Exosome Protein Minibinder: Worked Design Questions

The target is the exosome protein from Candidatus Thorarchaeota archaeon SMTZ1-83, possibly one domain of it.

Target sequence: MFVDRIEARAHSRATEVVDRVQTAVLNLFPESAQESVEISIETTEGHRQTRIVVLSVVLQDRAACDSTLSFIAETLSEYEKLEIIRSLPLRLDDQCILFLRIDKQESFLGRMQLGKDPDVISVKIHLKQFPRCKLLDVETFLVERFQLDRGQI

Starting binder, 88 residues: GLDIEIFILPDEEHGFDEVIVFITDEDGEEYEFNFFQHDSGKIIYDYNRYDVDFNELIKLVEYDAESVENKIESIEKLMELVIEKIKQ

Modelled complex:
């Protein structure tokens, strides 16, 4: 099992400074991967014609994806990594996409924390596994990558 | 009523949307929601401070993904139920 692709997306409201949201998105990635990170910036409209700016990253380089998962594992607290494992059935779909929400404001400040509200960076980690996505195999993979003690789970 | 603004950011490769919702109620209270939603209506992942179960409430909304307009209408119905639950 390995990371095939990482996607990150954040929005900037009209009252936010886009450069700060861009910094928040970049801070998800280790310095070694940041040179490979290109942020797409698009304006979109809601149903009632309010405009927001959407910032997106698609990272497909295998080495950069691997180092980014390691960076996340090193930067999140042990408590938060345990929360990801305990809530894994809610975060993993049948296509082996792992969904994470990272606090956008804390990321701007250089801290990585799981989001508690909708002002987040939405992260999709695409895991590659054959012949199909199995929750227990993903759990085993993440426990190893997060360097967690099995007795804590 | 509620002033509901909805953004639908599709992921057509995987058959779901990222949905962002801004709500202002009659008293000027503001709410924001962000979630991933399959075309079936199932909420994949949501984080909201109100601890409201969106998947429980979506069962009361006959979610219709036939068009963007139908998705918007369905999400508006869901949000009315969510806000009603919050205010209980």
């Amino acid at each position: 099992m390995f990371v095939d692709r990482i996607e990150a997306r954040a929005h900037s409201r009209a009252t936010e400074v886009v450069d700060r949201v861009q910094t928040a998105v970049l801070n998800l990635f280790p310095e070694s991967a940041q040179e490979s990170v290109e942020i797409s910036i698009e304006t979109t409209e809601g149903h009632r014609q309010t405009r927001i700016v959407v910032l997106s990253v698609v990272l497909q380089d295998r080495a950069a994806c691997d180092s980014t998962l390691s960076f996340i594992a090193e930067t999140l607290s042990e408590y938060e990594k345990l929360e990801i494992i305990r809530s894994l059935p809610l975060r993993l779909d049948d296509q082996c996409i792992l969904f994470l929400r990272i606090d956008k404001q804390e990321s701007f400040l250089g801290r990585m924390q799981l989001g508690k509200d909708p002002d987040v960076i939405s992260v999709k980690i695409h895991l590659k596994q054959f012949p199909r996505c199995k929750l227990l195999d993903v759990e085993t993979f993440l426990v190893e990558r997060f360097q967690l003690d099995r007795g804590q789970i | 009523g509620l002033d509901i603004e909805i953004f639908i950011l599709p992921d057509e490769e995987h058959g779901f949307d990222e949905v962002i919702v801004f709500i202002t109620d009659e008293d000027g209270e503001e709410y924001e929601f962000n979630f991933f939603q399959h075309d079936s209506g199932k909420i994949i992942y949501d984080y909201n401070r109100y601890d409201v179960d969106f998947n429980e409430l979506i069962k009361l909304v006959e979610y219709d993904a036939e068009s963007v307009e139908n998705k918007i209408e369905s999400i508006e119905k869901l949000m009315e139920l969510v806000i009603e639950k919050i205010k209980q």

All structures and all gains, losses and ties in binding given here are computed estimates; none has been measured.

Design 1. The template is the starting binder, and the changes are E5Y/F22E/N48Y. On the first strand, E5 packs against the target's G46, R48 and T50 and hydrogen-bonds to T50 and to the backbone of H47, R48, Q49 and T50. F22, on strand 2, packs on R13 and I52. N48, in a loop, only grazes K116. If E5Y/F22E/N48Y were made, would predicted binding to the target suffer?

Result: Yes, binding is predicted to suffer. Y5 still packs on R48 and T50 but makes none of the hydrogen bonds. E22 gains a salt bridge with R13, and Y48 finds no lasting target contact. Tyrosine has no acid group, so it probably cannot replace what E5 does, though the three changes are not separated. The template stays as it was.

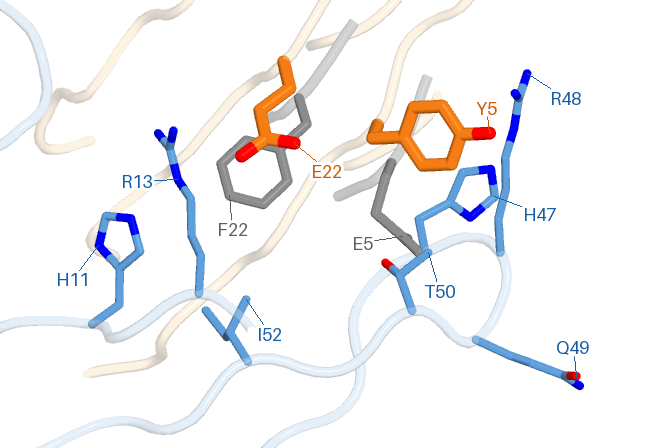
Close-up of E5Y and F22E, with the old side chains in gray, the new ones in orange and target residues including R13, R48, T50 and I52 in blue. Each close-up shows one of several predicted models, with close polar atoms joined by dashes; some don't hold up in repeat predictions, and the text doesn't count them.

Design 2. The changes are D3S/F7L/E18D. D3 forms a salt bridge with the target's R48. F7, also on strand 1, packs on E45, G46, T50 and I52. E18, on strand 2, pairs with R9 and hydrogen-bonds to S122. Might the D3S/F7L/E18D variant be expected to bind the target more poorly?

Result: Yes, poorer binding is predicted. S3 has no steady target contact, L7 keeps only G46 and I52, and D18 holds S122 but loses R9. Serine carries no charge, so it cannot pair with R48 as D3 does. That is one likely cost among several, and the template is unchanged.

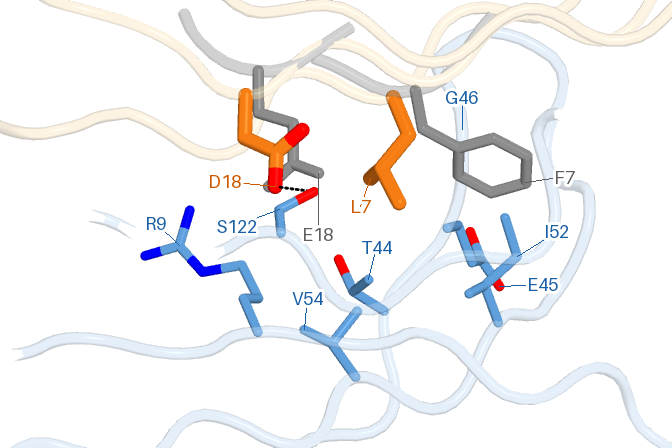
Close-up of F7L and E18D, with target residues including R9, G46, I52 and S122.

Design 3. The changes are E18R/F22E/Y47R. In the template, E18 pairs with the target's R9 and bonds to S122, F22 packs on R13 and I52, and Y47, in a loop, packs on K116. Characterise the predicted binding outcome of E18R/F22E/Y47R.

Result: Strongly impaired binding is predicted. The model finds no reliable placement for this variant, so no new contacts can be described. One plausible reason is charge: R18 would face R9, and R47 would face K116, positive against positive in both places. The template is kept.

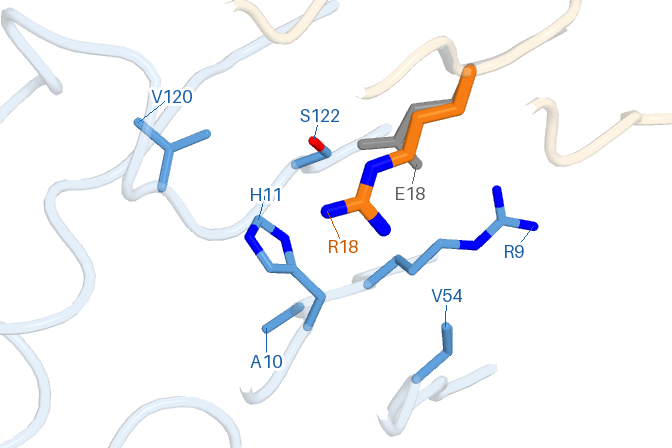
Close-up of E18R, the variant laid onto the earlier design's pose, with target residues including R9, H11 and S122.

Design 4. There is a single change, F16E, on strand 2. F16 packs on the target's F99. Would it be possible for you to tell me how predicted binding shifts, if at all, with the F16E variant of this binder?

Result: It is predicted to shift upward. E16 still packs on F99, but it also sits close to D93, another negative charge, which would normally count against it. The contacts therefore do not explain the gain. Because nothing else is altered, the gain does belong to this change. F16E is carried forward, and the template now has E16.

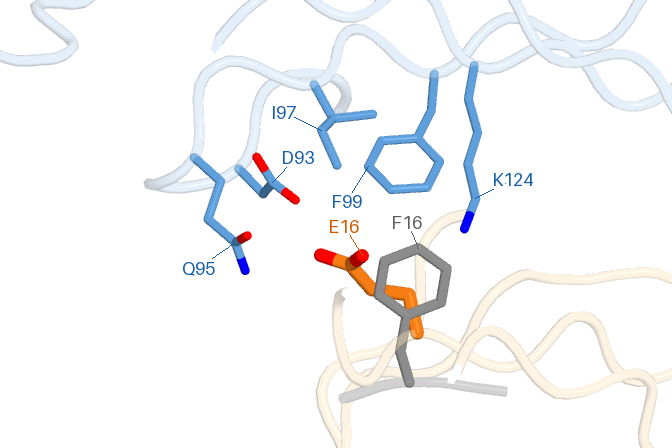
Close-up of F16E, with target residues including D93, F99 and K124.

Design 5. The changes are E5D/F36Y/Y47N. E5 has the same packing and hydrogen bonds as in Design 1. F36, on strand 3, packs on the target's F99, S122 and K124, and Y47 packs on K116, D117 and P118. Does the E5D/F36Y/Y47N variant represent an improvement in predicted binding to the target?

Result: No, a regression is predicted. D5 keeps hydrogen bonds to H47, T50 and the backbone of R48, but packs only on R48. Y36 keeps all of F36's packing. N47 merely brushes R101 and K116, and H14 loses its packing on Q95. Asparagine is much smaller than tyrosine, so lost loop packing may contribute, but no single change can be blamed. The template stands.

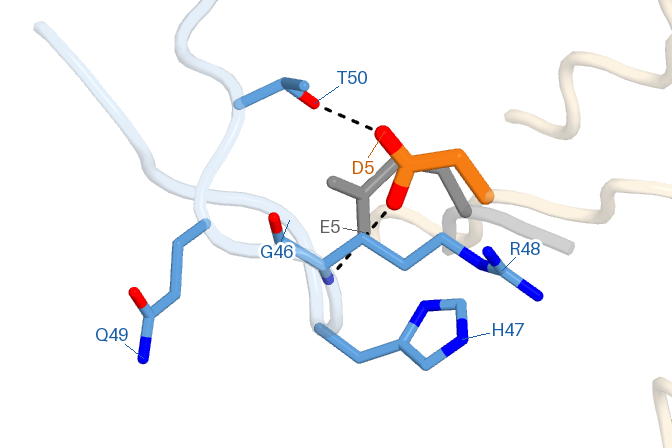
Close-up of E5D, with target residues G46, H47, R48, Q49 and T50.

Design 6. The one change is H14N, in a loop. H14 hydrogen-bonds to the target's R5, makes a backbone hydrogen bond to Q95, and packs on Q95 and I97. Relative to the running best, is the H14N variant predicted to be a tighter or a looser binder of the target?

Result: Neither; predicted affinity matches the template's. N14 gives up the bond to R5 and the packing on Q95, but keeps the backbone bond to Q95 and the packing on I97. Those retained contacts may be enough to hold binding level. H14N is not carried forward.

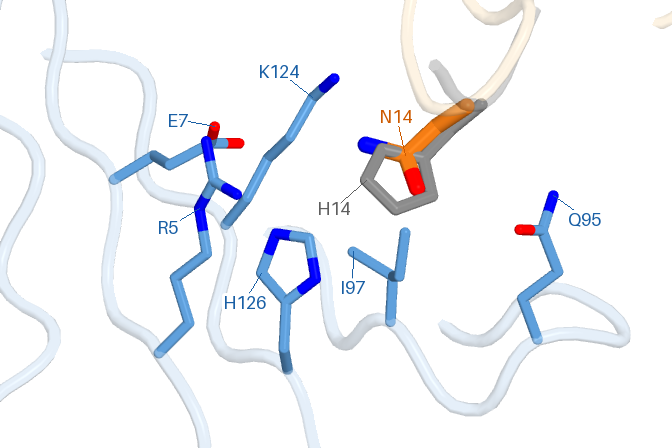
Close-up of H14N, with target residues including R5, Q95 and I97.

Design 7. The one change is E5S. E5 still packs on the target's G46, R48 and T50 and still bonds to T50 and to the backbone from H47 to T50. If E5S were made, would predicted binding to the target suffer?

Result: Yes, binding is predicted to suffer. S5 barely reaches T50, and the hydrogen bonds are gone. Elsewhere, E16 gains a salt bridge with K124, which does not make up the difference. Serine is short and uncharged, so it probably cannot do the work of the acid. With only one change made, the loss can be assigned to position 5. The template keeps E5.

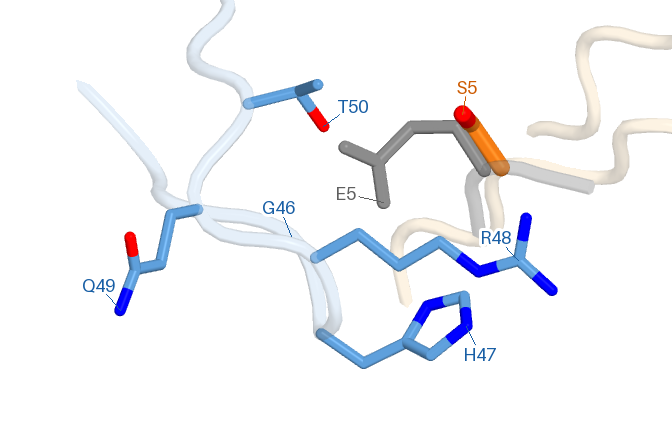
Close-up of E5S, with target residues G46, H47, R48, Q49 and T50.

Design 8. The one change is K42R, on strand 4, where K42 only grazes the target's P89. Might the K42R variant be expected to bind the target more poorly?

Result: No; predicted binding is similar. R42 lightly touches P89, L92 and D93. Elsewhere, N34 gains a hydrogen bond to S122 while L9 loses its backbone bond to R9. Arginine keeps lysine's positive charge, and neither residue has a firm hold here, which fits the small effect. K42 stays in the template.

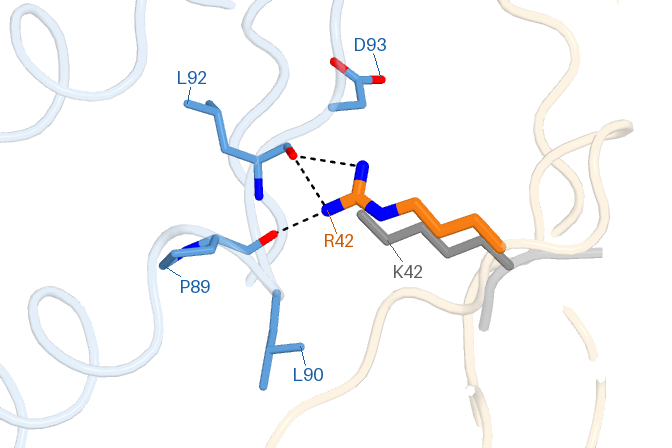
Close-up of K42R, with target residues P89, L90, L92 and D93.

Design 9. The changes are F7V/E18Q/H38K. F7 packs on the target's E45, G46, T50 and I52. E18 pairs with R9 and bonds to S122. H38, on strand 3, has no steady target contact. Characterise the predicted binding outcome of F7V/E18Q/H38K.

Result: Improved binding is predicted. V7 keeps G46 and I52, and Q18 hydrogen-bonds to both R9 and S122. K38 packs on D93 and forms a salt bridge with it, a natural match of opposite charges that may help. E16 also pairs with K124, while L9 loses its backbone bond to R9 and E32 its salt bridge with R13. The gain belongs to the set, not to any one change. All three are carried forward.

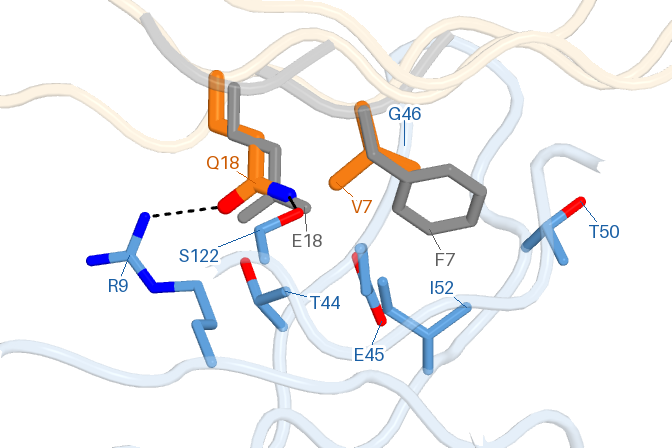
Close-up of F7V and E18Q, with target residues including R9, G46, I52 and S122.

Design 10. The changes are I4F/E13D/I72T. I4, on strand 1, makes a backbone hydrogen bond to the target's R48. E13, in a loop, pairs with R5, and I72, on helix 2, packs on H47. Would it be possible for you to tell me how predicted binding shifts, if at all, with the I4F/E13D/I72T variant?

Result: It is predicted to shift sharply downward. F4 keeps the backbone bond, but D13 and T72 have no steady target contact. K38 stops packing on D93, and E76 loses its hydrogen bond to H47, though E32 regains its pairing with R13. Aspartate is shorter than glutamate, which may be why R5 is lost. The shares of the three changes remain unknown, and the template is kept.

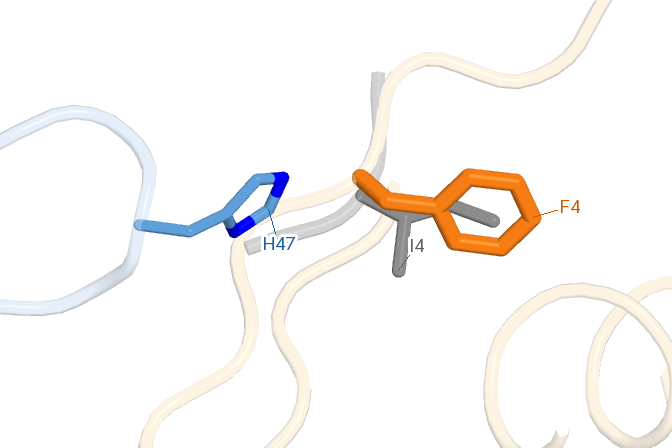
Close-up of I4F, with target residue H47.

Design 11. The changes are D3A/F36K/I44L. D3 pairs with the target's R48, F36 packs on F99, S122 and K124, and I44, on strand 4, packs on F99. Does the D3A/F36K/I44L variant represent an improvement in predicted binding to the target?

Result: No, a large regression is predicted. The model cannot place this variant with any confidence, so its contacts are unknown. A likely problem is K36, which would put a positive charge where F36 had packed against K124. The other two changes may also contribute. The template is unchanged.

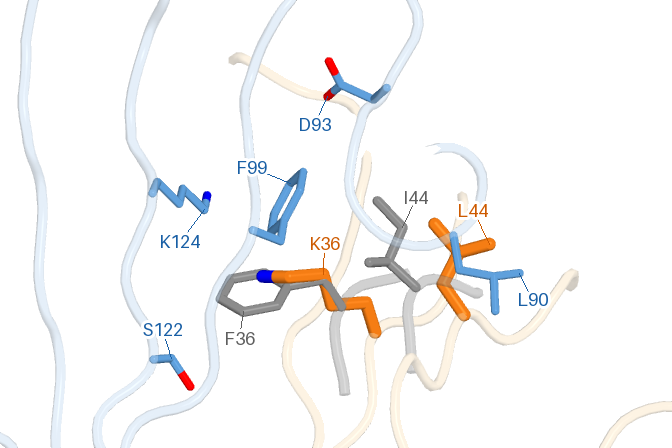
Close-up of F36K and I44L, with target residues including F99, S122 and K124.

Design 12. The changes are H14N/V21A/Y47D. H14 makes its backbone bond to the target's Q95 and packs on Q95, I97 and H126. V21, on strand 2, has no steady target contact. Y47 hydrogen-bonds to the backbone of K116 and packs on K116 and D117. Relative to the running best, is the H14N/V21A/Y47D variant predicted to be a tighter or a looser binder?

Result: Looser, by prediction. N14 keeps only I97, and A21 touches nothing steadily. D47 forms a salt bridge with R101, and the binder's R49 now packs on K116, D117 and P118. These gains evidently do not compensate. The smaller N14 losing its hold on Q95 may matter, but the changes are not separated. The template stays.

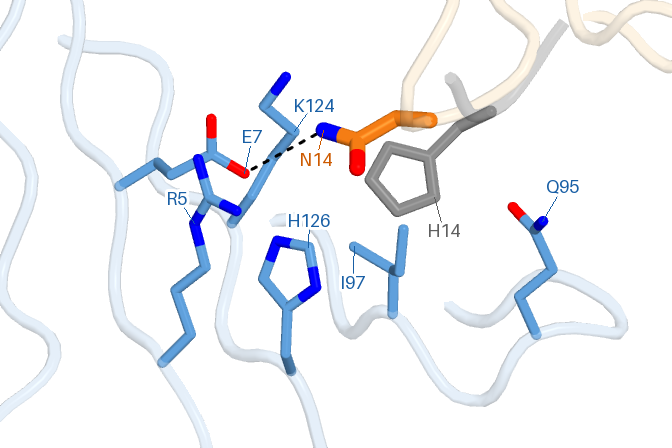
Close-up of H14N, with target residues including Q95, I97 and H126.

Design 13. The changes are E5R/I44K/Y45H. E5 has its usual packing and hydrogen bonds along the target's G46 to T50, I44 packs on F99, and Y45, in a loop, packs on R101. If E5R/I44K/Y45H were made, would predicted binding to the target suffer?

Result: Yes, binding is predicted to suffer badly. R5 bonds only to the backbone of R48 and packs on R48 and T50. K44 barely touches D93 and R101. H45 packs on F99 and makes a backbone bond to R101. Nearby, I4 loses its backbone bond to R48 and I6 its packing on H47. R5 beside R48 sets like charges together, a probable but not isolated cost. The template is retained.

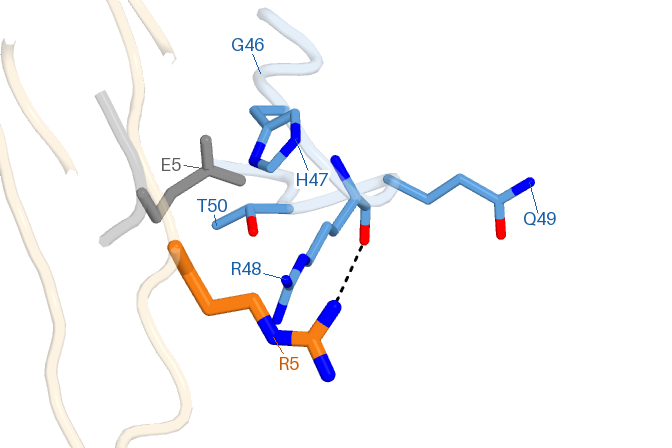
Close-up of E5R, with target residues G46, H47, R48, Q49 and T50.

Design 14. The changes are I4E/K38R/I44V. I4 makes a backbone bond to the target's R48, K38 packs on and pairs with D93, and I44 packs on F99. Might the I4E/K38R/I44V variant be expected to bind the target more poorly?

Result: Yes, much poorer binding is predicted. R38 pairs with both D93 and D94, and V44 still packs on F99. E4, however, barely touches R48, H14 loses its contacts with Q95, and E13 ends up near E7, negative beside negative. The contacts do not show which change does the most harm. None is carried forward.

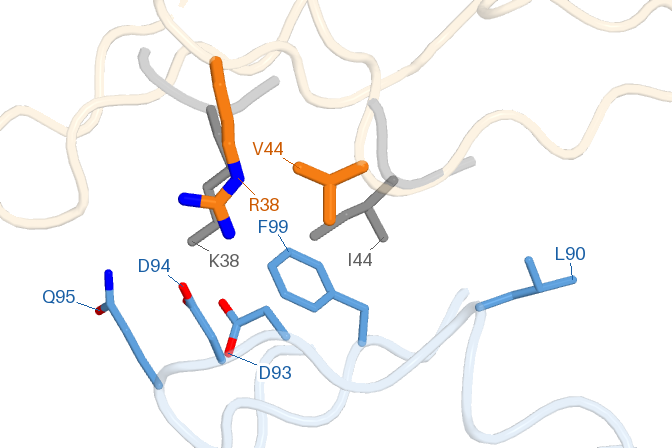
Close-up of K38R and I44V, with target residues including D93, D94 and F99.

Design 15. The changes are I4D/Q18N/I44V. I4 makes its backbone bond to the target's R48, Q18 hydrogen-bonds to R9 and S122, and I44 packs on F99. Characterise the predicted binding outcome of I4D/Q18N/I44V.

Result: Severely impaired binding is predicted. D4 keeps the backbone bond and adds a salt bridge with R48, but D3 loses its own pairing with that residue. V44 still packs on F99. N18 only grazes R9. Asparagine is shorter than glutamine, which may explain the lost hydrogen bonds, though not necessarily the whole fall. The template remains.

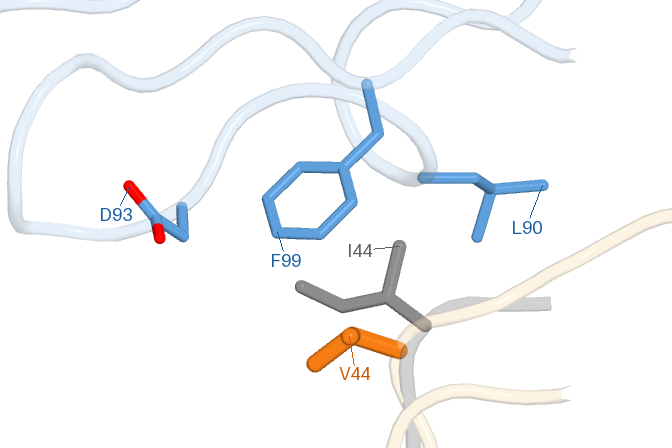
Close-up of I44V, with target residues L90, D93 and F99.

Design 16. H14N is made alone again, now on the template that carries V7, Q18 and K38. H14 makes its backbone bond to the target's Q95 and packs on Q95, I97 and H126. Would it be possible for you to tell me how predicted binding shifts, if at all, with this H14N variant?

Result: It is predicted to shift downward. N14 gains hydrogen bonds to R5 and E7 and keeps I97, but loses Q95 and H126. Elsewhere, K42 bonds to the backbone of P89, while I6 and E76 lose contacts with H47. In Design 6, N14 kept its backbone bond to Q95 and binding was predicted to hold level, so losing that bond may be what costs here. H14 stays in the template.

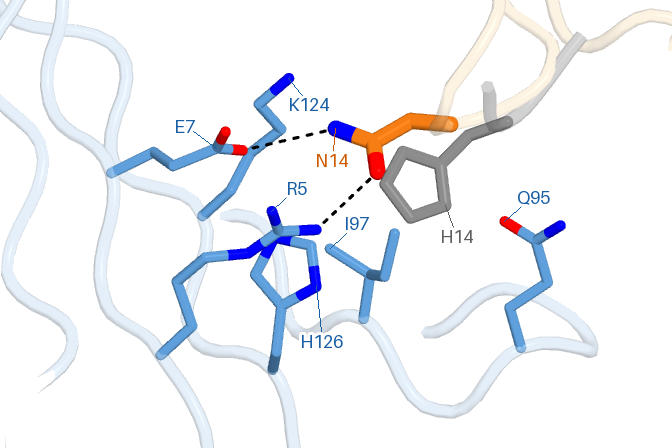
Close-up of H14N, with target residues including R5, E7, Q95 and H126.

Design 17. The changes are E5D/K42R/Y47K. E5 has its full set of contacts along the target's G46 to T50. K42 has no steady target contact. Y47 bonds to the backbone of K116 and packs on K116 and D117. Does the E5D/K42R/Y47K variant represent an improvement in predicted binding to the target?

Result: Yes, an improvement is predicted. D5 keeps E5's contacts and adds a hydrogen bond to H47. R42 bonds to the backbone of P89 and L92. K47 forms a salt bridge with E83 and a backbone bond to R101. F22 also gains T50, and E76 pairs with R48, while H14 gives up H126. The opposite charges of K47 and E83 may help, but credit goes to the set. All three changes are carried forward.

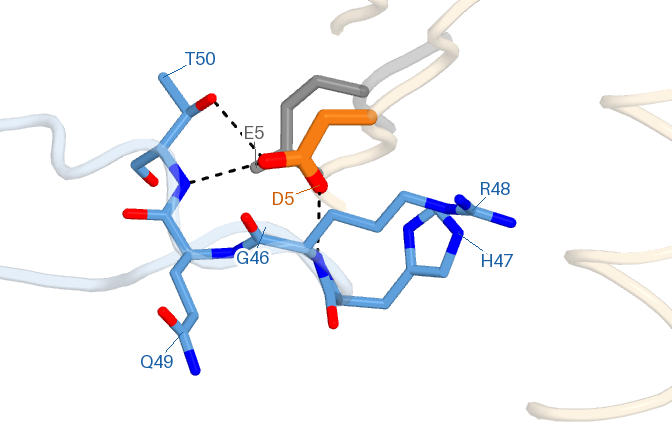
Close-up of E5D, with target residues G46, H47, R48, Q49 and T50.

Design 18. The one change is K47N. K47 pairs with the target's E83 and makes a backbone bond to R101. Relative to the running best, is the K47N variant predicted to be a tighter or a looser binder of the target?

Result: Much looser, by prediction. N47 barely touches K116, and the whole binder settles differently on the target. E13 pairs with R5 and F36 reaches R101 and V120, but H14 loses Q95. Asparagine has no charge to offer E83, a likely part of the loss, though the shifted pose makes the exact cause uncertain. The template keeps K47.

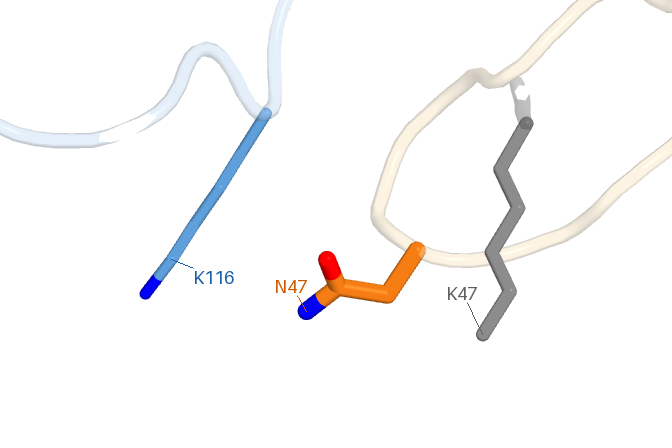
Close-up of K47N, the old binder laid onto the new pose, with target residue K116.

The overall best is therefore the design reached at Design 17. It carries E5D, F7V, F16E, E18Q, H38K, K42R and Y47K, and it is predicted to bind far better than the starting binder.

Final binder: GLDIDIVILPDEEHGEDQVIVFITDEDGEEYEFNFFQKDSGRIIYDKNRYDVDFNELIKLVEYDAESVENKIESIEKLMELVIEKIKQ

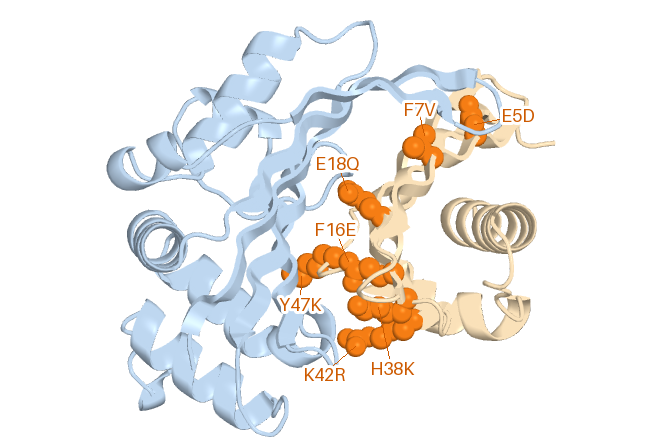
The whole final complex, with the target in pale blue, the binder in pale orange and the side chains that differ from the start shown as orange spheres.

What does this target want from a binder? Along its G46 to T50 stretch, the predictions favor a short acidic side chain at binder position 5. Serine alone weakens predicted binding there, and tyrosine and arginine appear only in losing sets. Aspartate appears in one losing set and one winning set, so its edge over glutamate is unproven.

At position 18, facing R9 and S122, they favor glutamine, which is long and polar. Aspartate, asparagine and arginine all fall in losing sets. Position 16 favors glutamate over phenylalanine, a clear result without a clear cause. At position 14, histidine is the safer choice, especially where the backbone bond to Q95 is at stake.

Lysine suits position 38, opposite D93, and position 47, opposite E83. Replacing K47 with asparagine is predicted to be very costly. Arginine at position 42 is neutral alone, but belongs to a winning set. Positions 36 and 44 pack on F99, and lysine at either appears only in sets that fail badly. Isoleucine at position 4 is best left alone, since every set that alters it falls far.

Above all, the predictions advise against placing positive charge beside R9 or R48, and against trading a side chain that holds several contacts for one that holds few.